# Substitutions in a minibinder against a Pectobacteriaceae proteinase inhibitor

## The starting interface

The starting design was a helical minibinder of 94 residues, modelled with its third and fourth helices against a proteinase inhibitor from Pectobacteriaceae. All structures and effects on binding described here were computed predictions, not measurements.

Target sequence: MKQLIIATLLSALSGGCMASSLRLPSAAELSGQWVLSGAEQHCDIRLNTDVLDGTTWKLAGDTACLQKLLPEAPVGWRPTPDGLTLTQADGSAVAFFSRNRDRYEHKLVDGSVRTLKKKA

Starting binder sequence: SILEELEKRAERFKEILEKMVKEGVFDREILLATIEVLIEYAEEKLKVSPDKELVKRRIKQLEEFKQRLLEDPNEDLENIARALIVIFEAIKSA

Predicted complex (target, then binder):
Amino acid sequence: MKQLIIATLLSALSGGCMASSLRLPSAAELSGQWVLSGAEQHCDIRLNTDVLDGTTWKLAGDTACLQKLLPEAPVGWRPTPDGLTLTQADGSAVAFFSRNRDRYEHKLVDGSVRTLKKKA
Amino acid sequence: SILEELEKRAERFKEILEKMVKEGVFDREILLATIEVLIEYAEEKLKVSPDKELVKRRIKQLEEFKQRLLEDPNEDLENIARALIVIFEAIKSA
Repeated sequence: MKQLIIATLLSALSGGCMASSLRLPSAAELSGQWVLSGAEQHCDIRLNTDVLDGTTWKLAGDTACLQKLLPEAPVGWRPTPDGLTLTQADGSAVAFFSRNRDRYEHKLVDGSVRTLKKKA
Repeated sequence: SILEELEKRAERFKEILEKMVKEGVFDREILLATIEVLIEYAEEKLKVSPDKELVKRRIKQLEEFKQRLLEDPNEDLENIARALIVIFEAIKSA
């Protein structure tokens, strides 16, 4: 089947993992204390499991700190199969962070990178 | 517009998915139909989105879920339903 062949080739090209298990993590898996970093600054945030709206959960953090690192200070978040999105109150995206192992990365328009990482 | 019509259609499927999640009862054929609607919507969104690479990434994710539903009778249908809701919101916001 062409699709099976493509999936096999992509796994081999990915060099590792693969496989393929595109899965939506639960909010509980990702909840907890995180750090948003970039431009030599760090903002502590908490990803809560309290519902904000629909598929979005509440985010707590210092608005002034978050506004230094992102175009707007998010107040919500949701997992995606390949990362997580920080959101405004109406659920619209502020920034999507793509997962790379234990780091979640967002590239701004100017090319600078913002990183989310869960605290130990 | 065609994009508005597809968005309204996708929104109706999202409501069906939300009901499935709430009730804990999942239907493989409805999930497949939803994926087709989301791909059509994403393809129209691609024409106007400022983040075309993100929309293309979502289309590839939808195609992967479609193939898994077609090929594996033991797929986790609840997780796929929840993922489709989130992917719709991502496409809508793109």

On binder helix 3, L54 and R57 lay against target F96, and R57 hydrogen-bonded to target S98. Binder R57, R58 and Q61 converged on target D82, while binder Q61, E64, F65 and R68 gathered around target L22. On helix 4, N79 met target R23 and L24, and V86 rested on target L24 and T80. Each round made one substitution in the current lead, the best design up to that point.

## The target-facing side of helix 4

Round 1 introduced A90→E at a binder alanine that had no persistent contact with the target. The variant's predicted affinity was far higher than that of the starting design, and it became the current lead. The glutamate formed a salt bridge with target R78, lay against target T80 and T85, and hydrogen-bonded to the latter. Elsewhere, binder R58 gained contact with target F96, binder I87 with target P81, and binder S93 with the backbone of target A93. The acidic side chain probably engaged a charged, polar patch that alanine could not use.

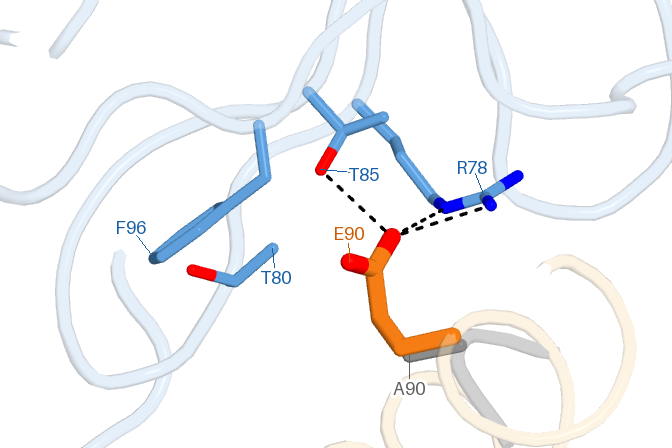
Binder substitution A90→E, with the old side chain in gray, the new one in orange, and target R78, T80, T85 and F96 in blue. Throughout, dashed lines are the polar contacts of just the one model drawn; the description keeps to bonds found in a majority of the models.

Round 2 tested A83→S, where the binder alanine only grazed target L24 and P81. With serine in place, affinity was expected to fall sharply. The new residue made the same marginal contacts, so these did not explain the loss. One possibility was that its hydroxyl became shielded from water without finding a hydrogen-bond partner.

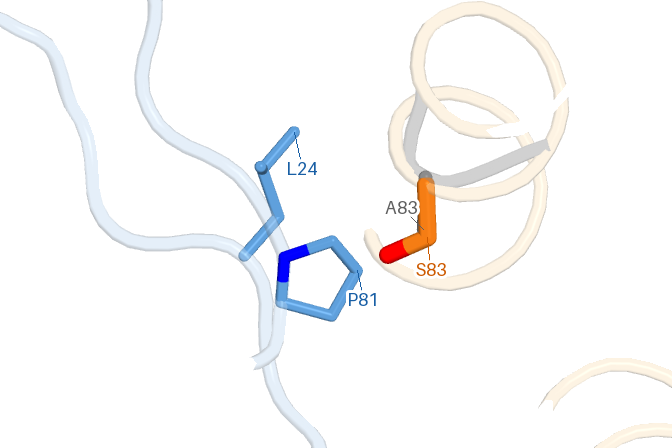
Binder substitution A83→S beside target L24 and P81.

Round 3 made E90→D, shortening the binder side chain that engaged target R78, T80 and T85. The prediction classed this substitution as strongly affinity-lowering. Aspartate kept the salt bridge and the hydrogen bond but no longer packed against either threonine, and contacts around target L22, L24 and P81 were rearranged. Charge alone appeared insufficient: the extra methylene of glutamate probably supplied both reach and packing surface.

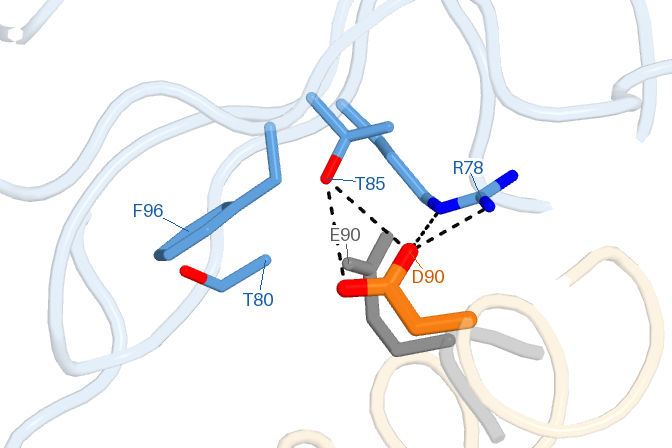
Binder substitution E90→D with target R78, T80, T85 and F96.

Round 4 placed A83→I at the binder alanine lying just within reach of target L24 and P81. Taken alone, this change was predicted to make binding less tight than in the current lead. Isoleucine pressed against target R23 and P81, and binder V86 and E89 gained contact with target R78. However, binder E64 left target L22, and binder R68 and N79 lost their hydrogen bonds to the target backbone. The added bulk may have wedged this end of the interface apart.

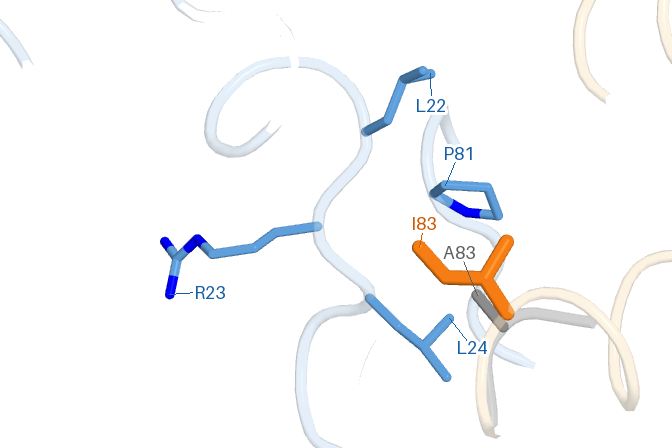
Binder substitution A83→I near target L22, R23, L24 and P81.

Round 5 applied V86→A to the binder valine, which in the current lead sat against target L24, T55 and T80. According to the prediction, the variant bound worse. Alanine only brushed target L24, R78 and P79, and binder N79 lost its packing against target R23. Removing the valine's methyl groups probably left this site underfilled.

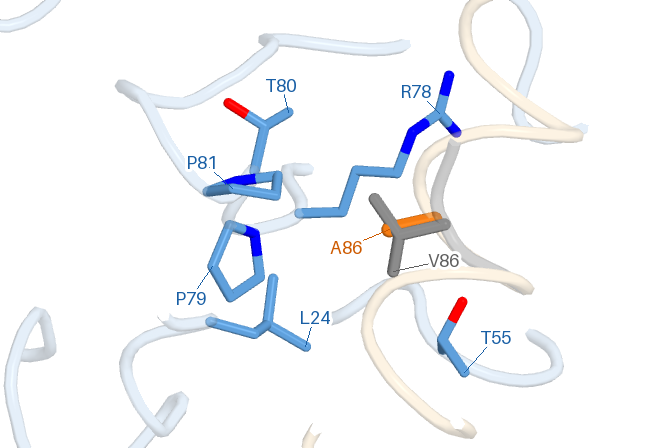
Binder substitution V86→A among target L24, T55, R78, P79, T80 and P81.

Round 6 examined S93→K, replacing a binder serine that touched target A93 and hydrogen-bonded to its backbone. Modelled affinity was much lower than that of the current lead. Lysine instead reached the backbone of target D90 and lay against target G91. Packing was lost between binder R58 and target F96, and between binder E90 and target T85. A short hydrogen-bonding side chain seemed better matched to the distance to this target loop.

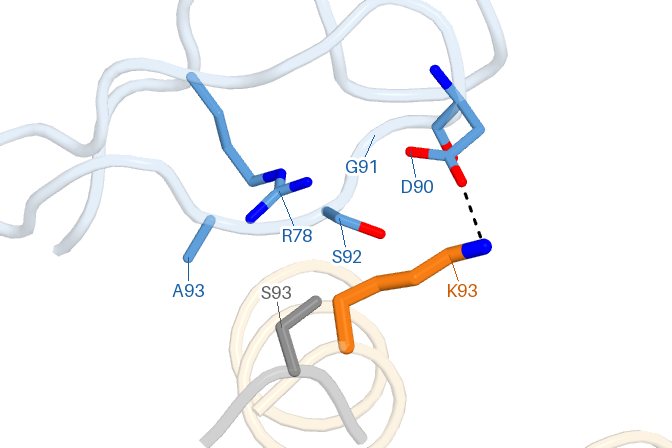
Binder substitution S93→K with target R78, D90, G91, S92 and A93.

## Charged contacts and the supporting helices

Round 7 introduced R58→M on binder helix 3, where arginine paired with target D82 and lay against target F96. With methionine there, predicted affinity dropped steeply. The new side chain found no lasting partner, and binder L54, I87 and E90 lost their packing against target F96, P81 and T85, respectively. Because the losses spanned both interface helices, the arginine's salt bridge probably helped to position the whole binder.

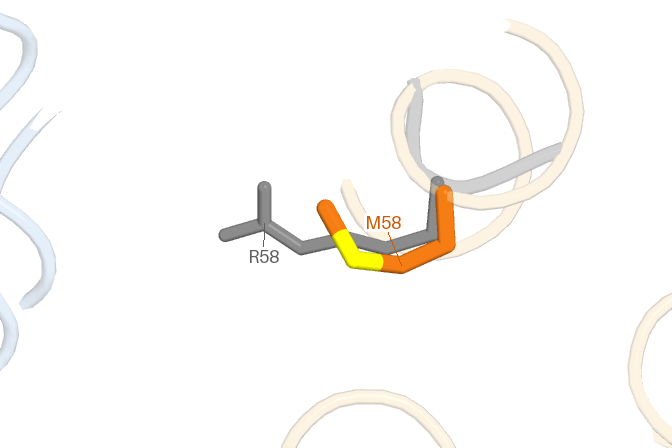
Binder substitution R58→M, with the earlier binder superimposed on the new pose and no target residue near enough to draw.

Round 8 tested K14→E, reversing the charge of a residue on binder helix 1 that had no stable target contact. The substitution was predicted to preserve affinity, more or less, and was not carried forward. Glutamate also stayed clear of the target, suggesting that charge at this position mattered little.

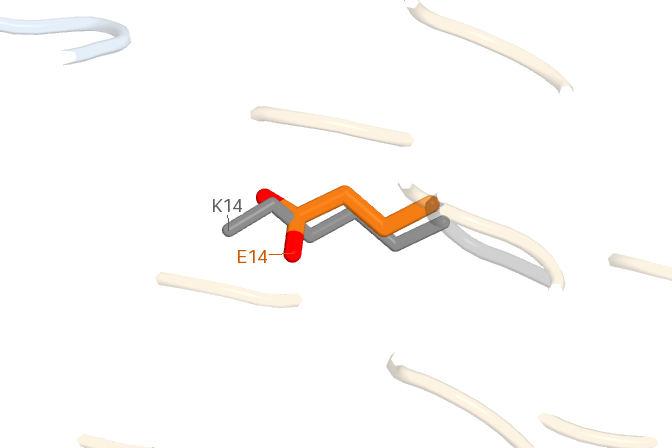
Binder substitution K14→E, with no target residue close enough to show.

Round 9 made E90→R at the binder glutamate that contacted target R78, T80 and T85. On its own, the change was expected to leave binding far weaker than in the current lead. Arginine held no steady contact, and the binder adopted a different pose. Repulsion from target R78 was a likely cause, together with the loss of the glutamate's interactions.

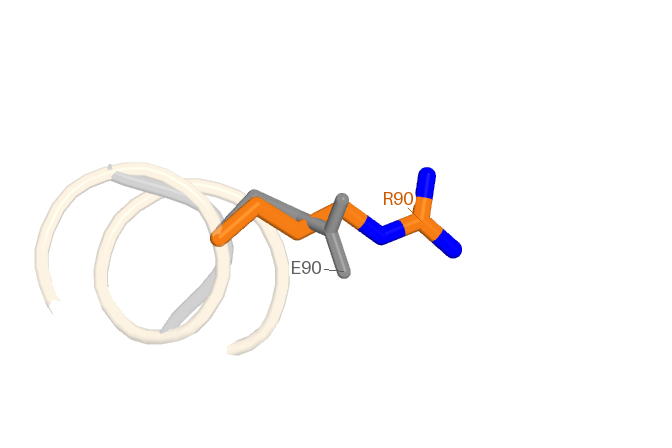
Binder substitution E90→R, with the earlier binder overlaid on the new pose and no target residue within drawing range.

Round 10 placed A33→E on binder helix 2, at an alanine without sustained target contact. According to the prediction, the variant bound far better, and it became the current lead, carrying both A90→E and A33→E. Binder E33 made no sustained contact either, so the contacts did not account for the gain. Longer-range electrostatics or an effect on the binder's own helices were possible but untested explanations.

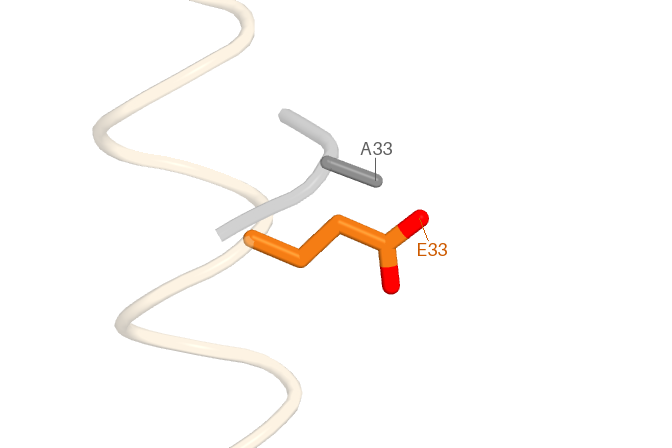
Binder substitution A33→E, with no target residue near enough to appear.

## Binder loops and the faces of helices 3 and 4

Round 11 examined D76→W in a binder loop, where the current lead's aspartate formed a salt bridge with target R23. The variant's computed affinity was lower. Tryptophan lay against the same arginine, binder F65 reached target P81, and binder N79 gained a hydrogen bond to the backbone of target L22. Meanwhile, binder Q61, E64 and R68 lost interactions with that leucine. Aromatic packing apparently did not compensate for the lost charge pair and the disturbance nearby.

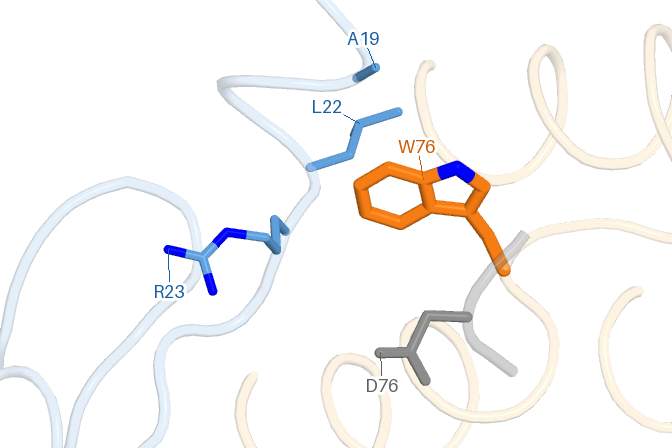
Binder substitution D76→W beside target A19, L22 and R23.

Round 12 applied V86→Q to the binder valine seated on target L24, T55 and T80. With glutamine at this site, affinity was expected to fall substantially. The complex could not be modelled with confidence, so no new contacts could be assigned. Together with the alanine result, this suggested that the site suited a compact nonpolar side chain large enough to fill it.

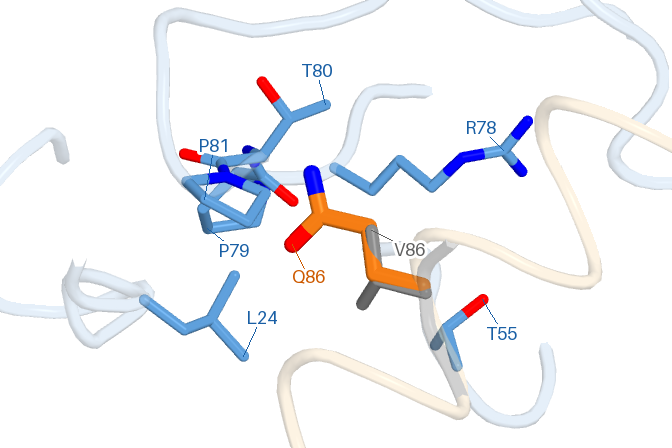
Binder substitution V86→Q, with the variant placed on the earlier design's pose beside target L24, T55, R78, P79, T80 and P81.

Round 13 introduced R57→L on binder helix 3, removing an arginine that paired with target D82 and rested on target F96. The prediction classed the variant as roughly affinity-preserving, and the current lead was retained. Leucine made only glancing contact with those target residues. Binder R57 thus appeared more dispensable than R58 despite their shared partners, perhaps because R58 could still satisfy the target's negative charge.

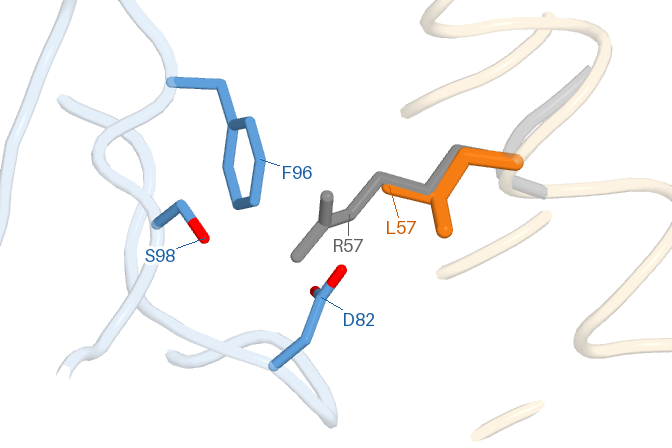
Binder substitution R57→L with target D82, F96 and S98.

Round 14 tested N79→Y on binder helix 4, where asparagine lay against target R23 and L24 and hydrogen-bonded to the leucine's backbone. By itself, this substitution was predicted to make binding much less tight. Tyrosine packed against target R23 and hydrogen-bonded to it, but no longer engaged target L24. Binder D76 lost its salt bridge, and binder R68 and S93 lost their hydrogen bonds to the target backbone. The large ring probably could not reproduce the close fit of the small amide.

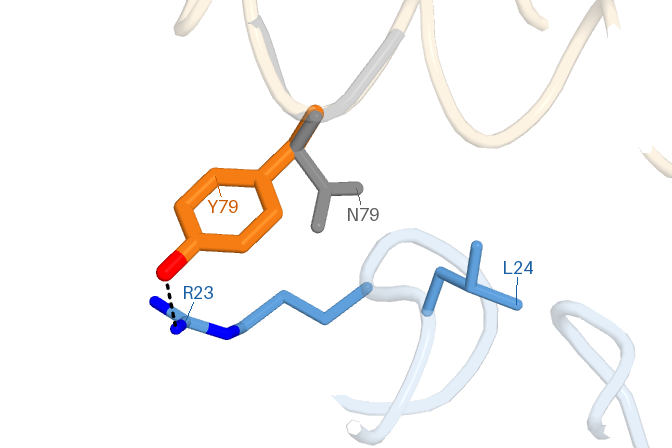
Binder substitution N79→Y near target R23 and L24, with the earlier binder superimposed on the new pose.

Round 15 made F26→Y at a binder loop residue that had no regular contact with the target. In the prediction, the variant bound about as well as the current lead, and it was not adopted. Tyrosine likewise stayed off the target, which probably explained the tolerance. A new contact between binder I85 and target T55 brought no evident benefit.

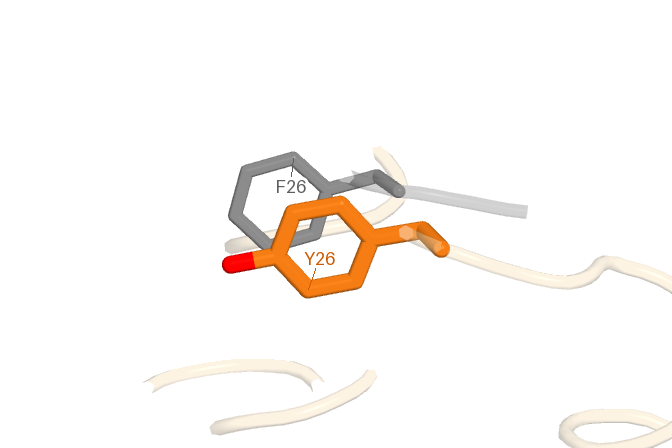
Binder substitution F26→Y, with no target residue close enough to draw.

Round 16 examined N79→G, removing the binder side chain that met target R23 and L24. Predicted affinity was far below that of the current lead. Glycine kept no stable contact, and interactions were lost between binder R68 and target L22, binder D76 and target R23, and binder I87 and target P81. Binder S93 gained a hydrogen bond to target R78. As with tyrosine, the result suggested that asparagine anchored this target loop; glycine may also have destabilized the helix.

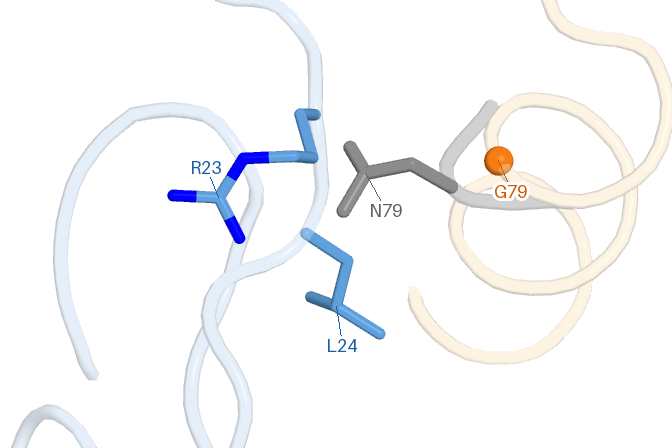
Binder substitution N79→G beside target R23 and L24.

## The interface as a whole

The best design overall came from round 10. It carried A33→E and A90→E, had a confidently modelled interface, and was predicted to bind far better than the starting design.

Final binder sequence: SILEELEKRAERFKEILEKMVKEGVFDREILLETIEVLIEYAEEKLKVSPDKELVKRRIKQLEEFKQRLLEDPNEDLENIARALIVIFEEIKSA

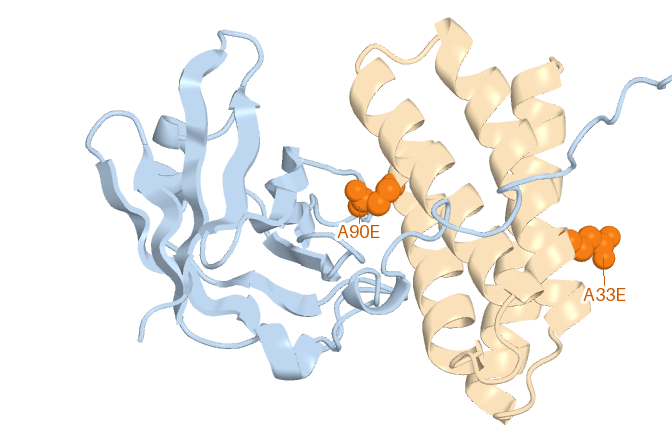
The whole final complex, with the target in pale blue, the binder in pale orange, and the substituted binder side chains E33 and E90 as orange spheres.

The predictions favored a binder whose helix 4 matched the target closely in both size and chemistry. Binder position 90 called for glutamate, acidic enough to pair with target R78 and long enough to pack against target T80 and T85. Among the residues tried on that helix, the predictions also preferred asparagine at 79 and serine at 93 for hydrogen bonds to the target backbone, a small nonpolar alanine at 83, and valine at 86 for compact packing.

Outside helix 4, they favored arginine at binder position 58 opposite target D82, aspartate at 76 opposite target R23, and glutamate at 33, although the last had no explanation in the contacts. Binder positions 14, 26 and 57 each tolerated the one substitution tested. The predictions argued against shortening or reversing the charge at binder position 90, trading the salt bridges at 58 or 76 for hydrophobic residues, adding a hydroxyl at 83, trimming 79 or 86, and putting larger side chains at 79, 83, 86 or 93.